# Mutations at the interface of a minibinder and a YrhA family protein

The target is a YrhA family protein from Gammaproteobacteria, possibly a single domain of it.

Target sequence: MINDLIGKIRVTANRWGEVLEPEASKVELQGFTEKFKTKFGLEVPIQYEIFLKLVNGLEFNGLIIYGTKNSDNDPDASMLDIFEMNKIFNDSLMFNRLNVIAIGEDSSGLITYDKDTKKFQYRDRIGLDRVEQFSSFDEMLSVEIEKVI

The starting binder has 75 residues and the sequence: SAEKRRERLRARLQFIREVLEERAEELSPEDREEMMAKLRDLMAEVENDPDPNGDLYKEVEKLTEELHERFKRNQ

Folding the sequences together gives this model.
Amino acid sequence: MINDLIGKIRVTANRWGEVLEPEASKVELQGFTEKFKTKFGLEVPIQYEIFLKLVNGLEFNGLIIYGTKNSDNDPDASMLDIFEMNKIFNDSLMFNRLNVIAIGEDSSGLITYDKDTKKFQYRDRIGLDRVEQFSSFDEMLSVEIEKVI
Amino acid sequence: SAEKRRERLRARLQFIREVLEERAEELSPEDREEMMAKLRDLMAEVENDPDPNGDLYKEVEKLTEELHERFKRNQ
Repeated sequence: MINDLIGKIRVTANRWGEVLEPEASKVELQGFTEKFKTKFGLEVPIQYEIFLKLVNGLEFNGLIIYGTKNSDNDPDASMLDIFEMNKIFNDSLMFNRLNVIAIGEDSSGLITYDKDTKKFQYRDRIGLDRVEQFSSFDEMLSVEIEKVI
Repeated sequence: SAEKRRERLRARLQFIREVLEERAEELSPEDREEMMAKLRDLMAEVENDPDPNGDLYKEVEKLTEELHERFKRNQ
């Protein structure tokens, strides 16, 4: 369950003096779901939306899950939002042909959402080959968090 | 923060260096030397940029894509 996963990360992060991103506000989520549909042609995956209601993007031990907007009000935030990151990735024909949405990354790979199958995937960073596939956002997040906890 | 962005970019570039070292035999000596030189230049740019941003992320993605093309070219 996403709540339990985020709770574990928050406890661990707090021990090291790190504070996770705040949740997306109701207004931010309304704007986000409209923009997501307009830009990608799909509904926001329900579990990804639940995630955003807990933390608006995650950066922890190299794992990055994109949020709804570039950097919060904190000038120290390093995160580009899901729309900017996908704009960057879609400049590449190799990425563009995959028909996926990038939803996160680590140093070794990308986490993508397949627009046709609606499954989440971990892909090798160099060649974008699919290394692993997940049936849900929660399953993906559980596996990816285990790698960095 | 600028330092968090730098750390993230540094980690990506270190991964690319590890790939170059592990798969060096898949590249011609010329391609390997050129890619390593580009990597060193970009690593220096990341360290010297007072406020790393999306432009550097794009440069790192371009380097990653070029490395992939060089691996394919030598197959």

The site combines hydrophobic target residues, including I88, F89, M94 and I126, with charged ones such as E59, E105 and R125, and a loop running through D76 and S78. The binder approaches it with helices 1 and 3. All structures and outcomes described here come from computation, not from measurement. Each variant is made from, and compared with, the best design so far, called the reference.

## 1. E61I

The E61I variant is predicted to bind far more strongly than the starting design, and becomes the reference. In helix 3, the glutamate rests against target F89 and forms a salt bridge with target R125. Isoleucine gives up the bridge but keeps the F89 contact, plausibly offering a better partner for the aromatic ring. Binder R5, R8 and Y57 also gain contacts with target M79, so the benefit may extend beyond the mutated position.

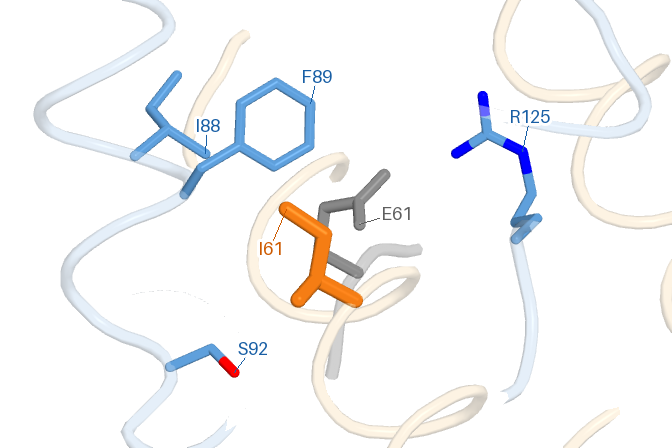
E61I beside target I88, F89, S92 and R125, with the old side chain gray, the new one orange and target residues blue. Each close-up shows one of several predicted models, with close polar atoms joined by dashes; the text goes by what most predictions agree on, which may be fewer bonds.

## 2. T64D

In terms of predicted binding, T64D is a large step backward. The helix 3 threonine lies against target I126. With aspartate, the binder adopts a different pose in which this residue meets target I88 and approaches the like charge of D91. A carboxylate probably suits the hydrophobic surface of I126 poorly.

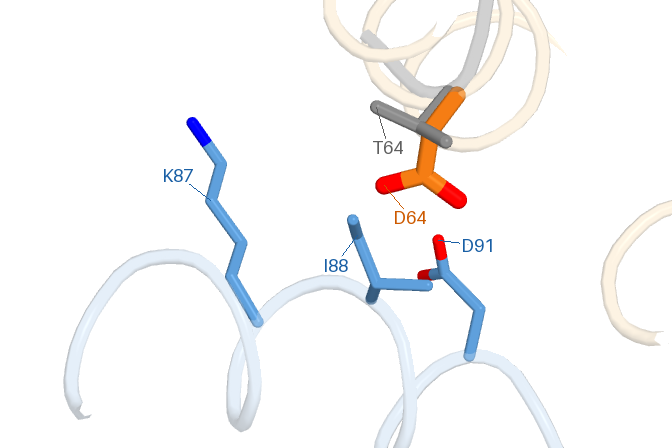
T64D with target K87, I88 and D91, the old binder laid onto the new pose.

## 3. Y57H

Y57H is computed to be unfavorable. The tyrosine, in helix 3, touches target M79, M85, F89 and E105 and hydrogen bonds to E105 and R125. Histidine retains only M79, apparently being too short to span these hydrophobic and polar partners. A new salt bridge from binder R5 to target D76 does not make up the loss.

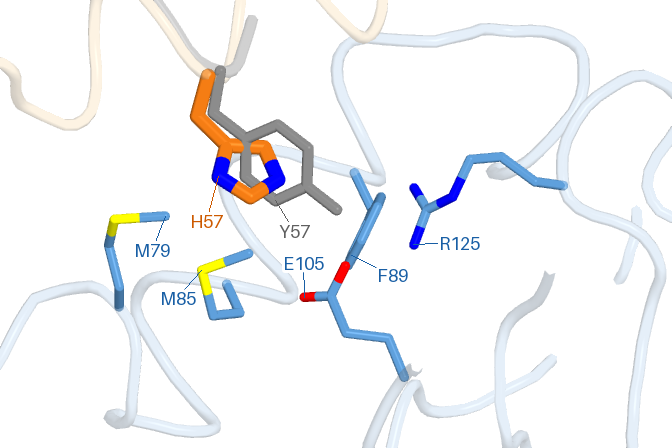
Y57H with target M79, M85, F89, E105 and R125.

## 4. E65A

Within the binder, E65A decreases the predicted affinity. The helix 3 glutamate hydrogen bonds to target S92 and leans on M94. Alanine cannot form that bond and only grazes M94, which suggests that the position needs both reach and a polar tip.

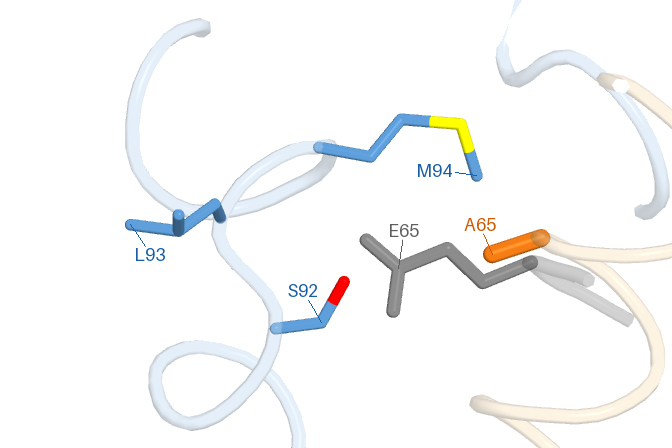
E65A with target S92, L93 and M94.

## 5. H68F

Set against the reference, H68F is a weaker binder in the model. Both rings sit against target M94, I126 and G127 from helix 3, so the contacts do not explain the decline. Greater hydrophobicity alone brings no predicted benefit here.

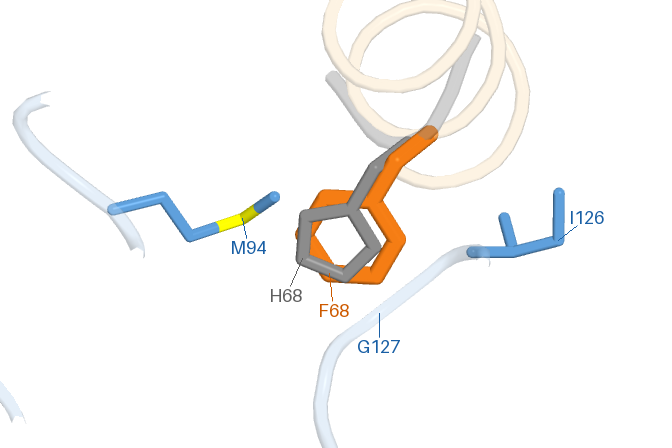
H68F with target M94, I126 and G127.

## 6. R8G

R8G represents a large loss in computed binding. From helix 1, the arginine forms a salt bridge with target E59, lies along target I64 and M79, and hydrogen bonds to the M79 backbone. Glycine holds no lasting contact, and binder R5 also leaves M79. The mutation appears to remove an anchor and may loosen the helix as well.

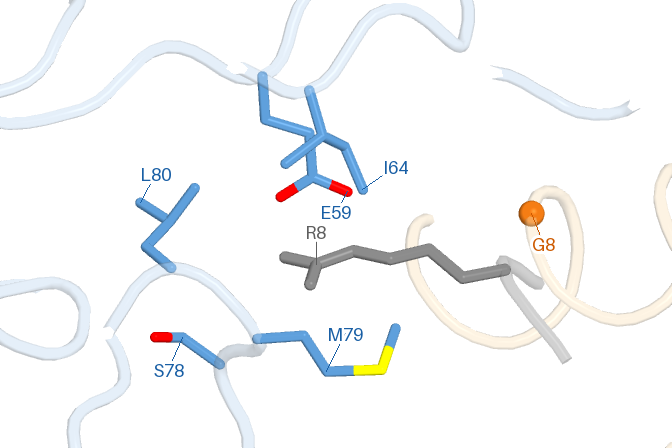
R8G with target E59, I64, S78, M79 and L80.

## 7. I61Y

The prediction for I61Y is strongly unfavorable. Tyrosine keeps the contact with target F89 and adds I88, but binder R5 and R8 lose interactions with target M79, and binder F15 loses target S107. The larger ring may disturb the seating of helix 1, making a compact hydrophobic residue the better fit.

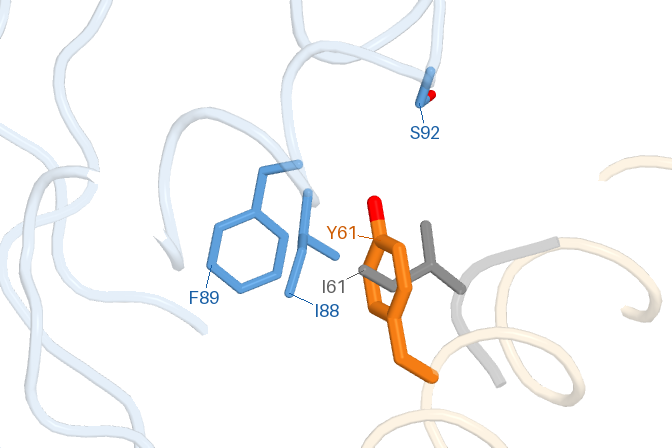
I61Y with target I88, F89 and S92.

## 8. Y57F

The Y57F mutation lowers the expected affinity. Removing the hydroxyl eliminates the hydrogen bonds to target E105 and R125, and the ring also loses its packing with M85, F89 and E105, leaving only M79. The hydroxyl therefore seems to hold the ring in place as well as supplying polar contacts.

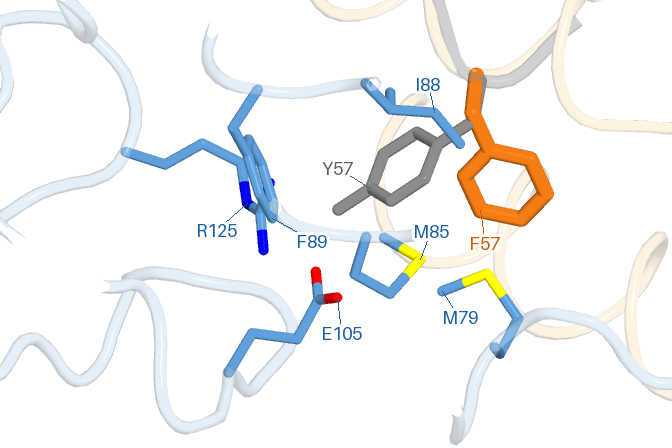
Y57F with target M79, M85, I88, F89, E105 and R125.

## 9. L67E

The L67E variant is predicted to be a much weaker binder than the reference. The helix 3 leucine only brushes target I126, yet with glutamate no reliable placement of the binder emerges. So small a contact hardly explains this; the charge may be poorly tolerated near I126 or may disturb the binder's own packing.

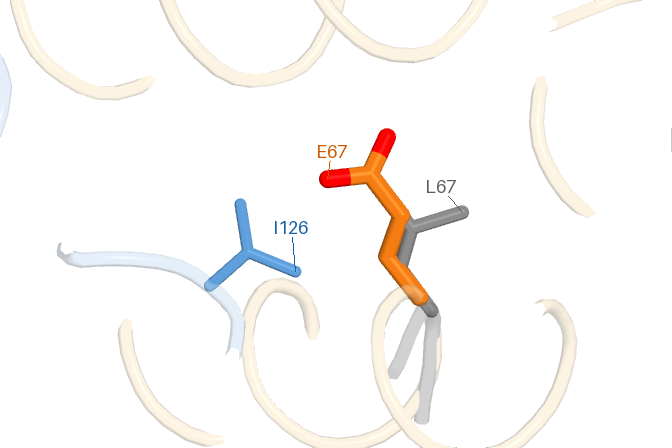
L67E with target I126, the variant laid onto the earlier design's pose.

## 10. Y57P

For modelled binding, Y57P is a major setback. Proline scarcely reaches target M79 and has none of the tyrosine's other interactions. The pose shifts, and binder R5 and R8 both lose M79. Proline lacks a backbone amide hydrogen, so distortion of helix 3 probably compounds the loss of the ring and hydroxyl.

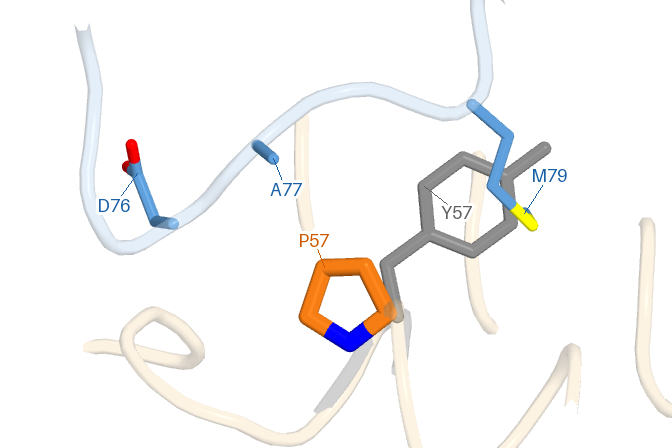
Y57P with target D76, A77 and M79, the old binder laid onto the new pose.

## 11. R5K

R5K is predicted to be favorable, and the E61I/R5K design becomes the reference. The helix 1 arginine rests on target M79, whereas lysine lies against A77 and hydrogen bonds to the D76 backbone. Binder R8 moves its backbone hydrogen bond from target M79 to A77, and binder L67 settles against target I126. With charge conserved, the gain probably reflects a better fit of the slimmer side chain to this loop.

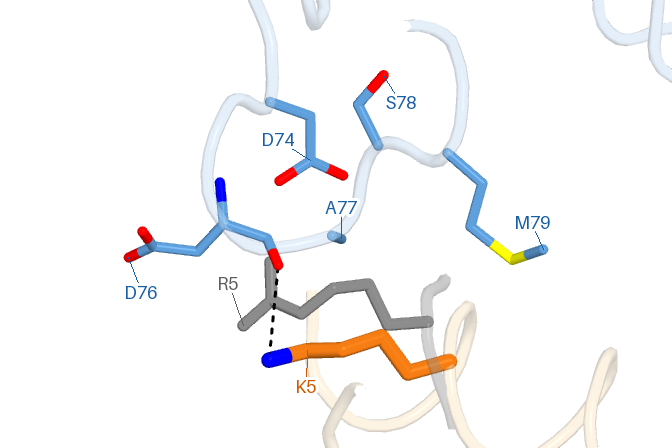
R5K with target D74, D76, A77, S78 and M79.

## 12. R12S

Introducing R12S reduces the computed affinity. This helix 1 arginine forms a salt bridge with target E105 and lies against S107 and R125, despite the latter's positive charge. Serine makes only marginal contact with S107 and R125. Binder R8 switches its salt bridge from target E59 to E105, and binder K5 loses its packing on target A77.

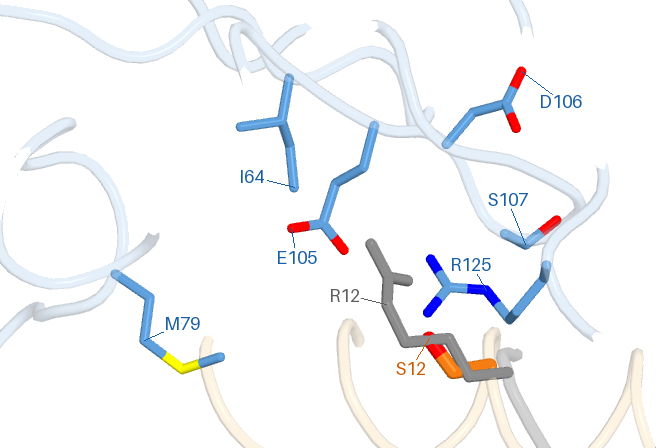
R12S with target I64, M79, E105, D106, S107 and R125.

## 13. R12L

The R12L variant is predicted to bind about as well as the reference, which is retained. Leucine loses the salt bridge to target E105 but keeps the packing on S107 and R125 and removes the like-charge pairing. Binder R8 again turns from target E59 to E105. Since serine prompts the same switch and fares worse, side-chain bulk seems more important than charge at position 12.

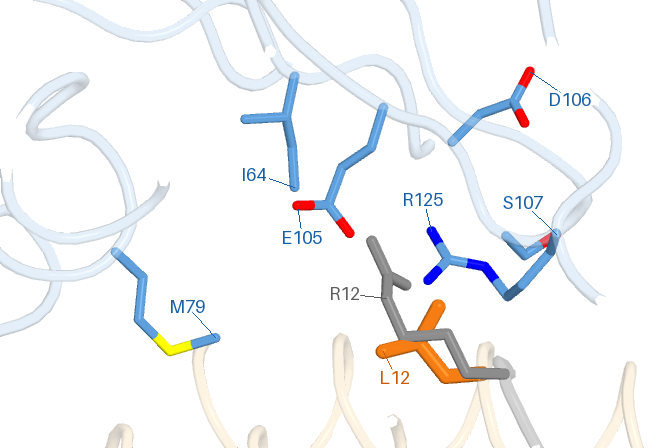
R12L with target I64, M79, E105, D106, S107 and R125.

## 14. R8D

In predicted binding, R8D falls far below the reference. Arginine here pairs with target E59, hydrogen bonds to the A77 backbone and touches M79. Aspartate loses all three and places a negative charge near E59. Gains elsewhere, including a salt bridge from binder K5 to target D76, do not compensate. Together with R8G, this points to a need for a long, positive side chain.

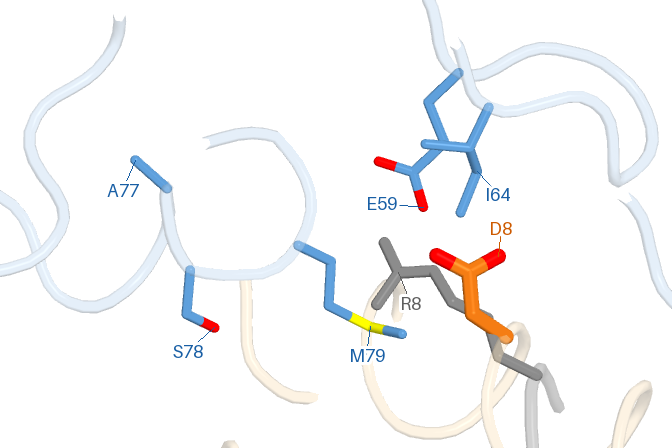
R8D with target E59, I64, A77, S78 and M79.

## 15. F71H

F71H is highly unfavorable in the calculation. The helix 3 phenylalanine lies against target I126, while histidine makes no persistent contact with the target. Binder R8 also loses its hydrogen bond to target A77. The smaller, more polar ring is probably a poor cover for the isoleucine.

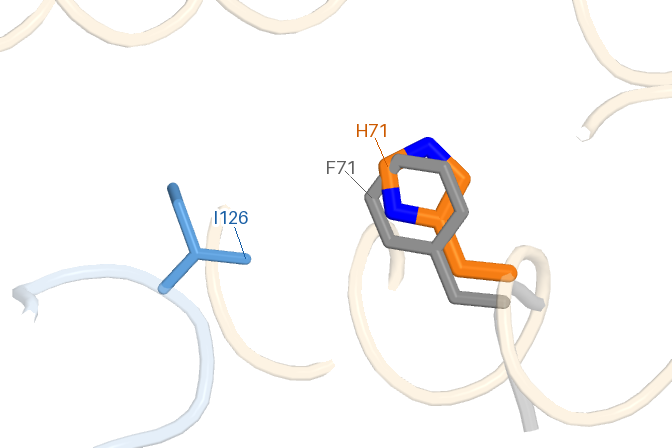
F71H with target I126.

## 16. S1D

At the binder's N terminus, S1D sharply decreases the predicted affinity. Serine makes a backbone hydrogen bond with target D74, whereas the aspartate variant has no dependable pose. Repulsion from the acidic loop carrying D74 and D76 is a possible cause, although no reliable structure supports it.

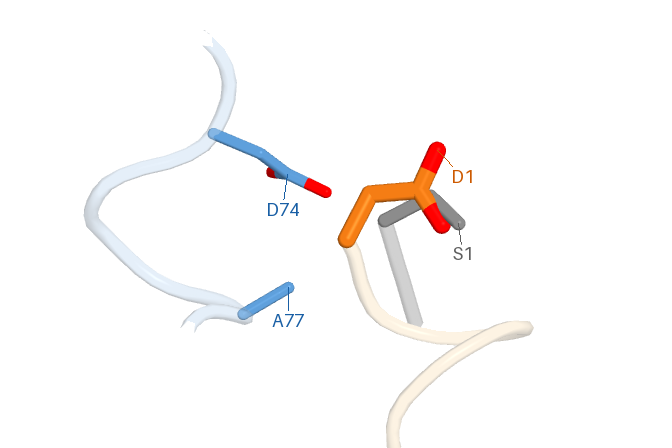
S1D with target D74 and A77, the variant laid onto the earlier design's pose.

## 17. E65M

Compared with the reference, E65M is expected to bind much more weakly. Methionine still touches target S92 and reaches M94 and L128, but loses the glutamate's hydrogen bond to S92. Elsewhere, amid some new contacts, binder R8 leaves target M79 and binder F15 leaves target R125. Added hydrophobic packing seems not to replace the polar bond.

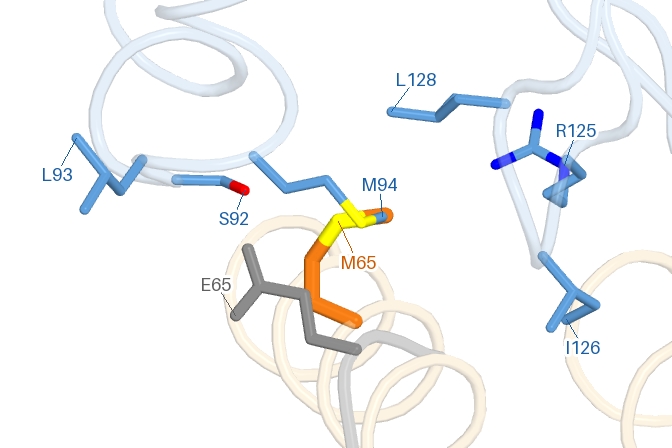
E65M with target S92, L93, M94, R125, I126 and L128.

## 18. E65T

E65T marks a steep decline in modelled binding. Threonine touches target M94 but loses both the packing and the hydrogen bond with S92, its hydroxyl presumably lying too close to the binder backbone to reach. Loss of this bond is common to the alanine, methionine and threonine variants, making it a likely shared cause.

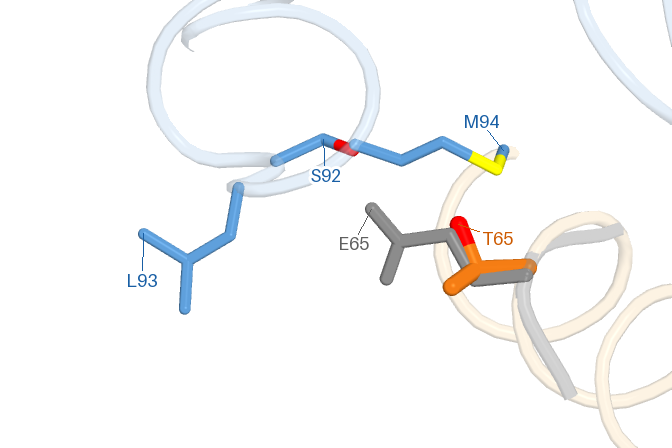
E65T with target S92, L93 and M94.

## 19. Y57F

On the reference that now carries R5K, Y57F is predicted to be strongly unfavorable. Phenylalanine again keeps only target M79, losing the hydrogen bonds to E105 and R125 and the rest of the tyrosine's packing. Binder R8 gains target I64 but loses its bond to the A77 backbone. The hydroxyl thus appears important in both backgrounds.

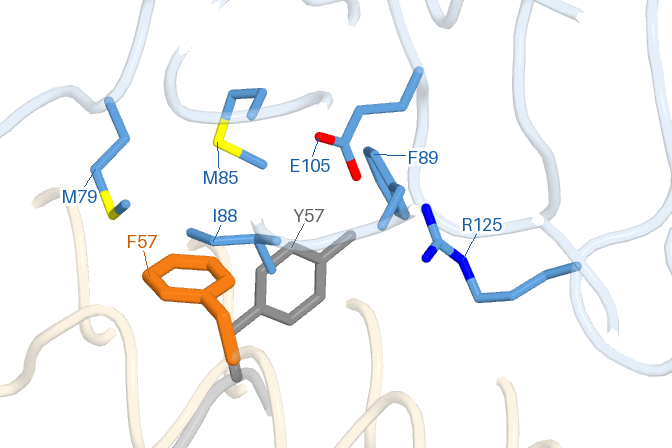
Y57F in the R5K background, with target M79, M85, I88, F89, E105 and R125.

## The best design and what the target favors

The best design is E61I/R5K, which is predicted to bind far better than the starting design and has a confidently modelled interface.

Final sequence: SAEKKRERLRARLQFIREVLEERAEELSPEDREEMMAKLRDLMAEVENDPDPNGDLYKEVIKLTEELHERFKRNQ

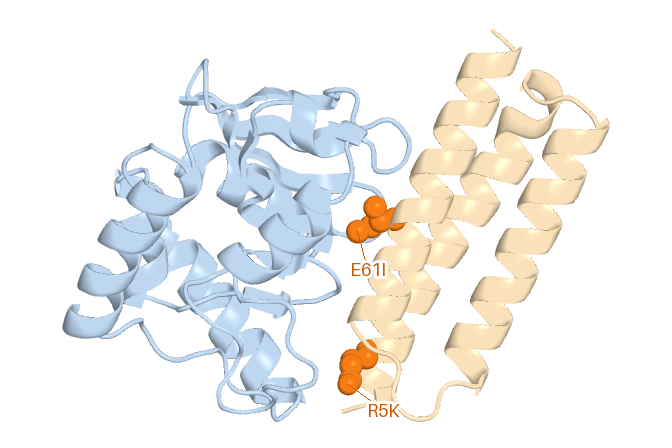
The final complex, with the target pale blue, the binder pale orange and the side chains that differ from the start as orange spheres.

On helix 3, the predictions favor tyrosine at 57, whose ring meets target M79, M85 and F89 while its hydroxyl bonds to E105 and R125. They favor a compact hydrophobic residue at 61 against target F89, and glutamate at 65 for the hydrogen bond to target S92. Target I126 is surrounded by binder T64, L67, H68 and F71, with histidine preferred to phenylalanine at 68. Binder F15 and V19 also contact I126, but remain untested.

On helix 1, the predictions favor lysine at 5 against target D76 and A77, and arginine at 8 to pair with target E59 and bond to the loop backbone. Position 12 accepts arginine or leucine, both large enough to pack on target S107 and R125.

The same predictions argue against acidic residues at binder positions 1, 8, 64 and 67, very small side chains at 8 or 12, tyrosine at 61 and histidine at 71. They also disfavor giving up the hydrogen bonds of binder Y57 or E65, even in exchange for a more hydrophobic side chain.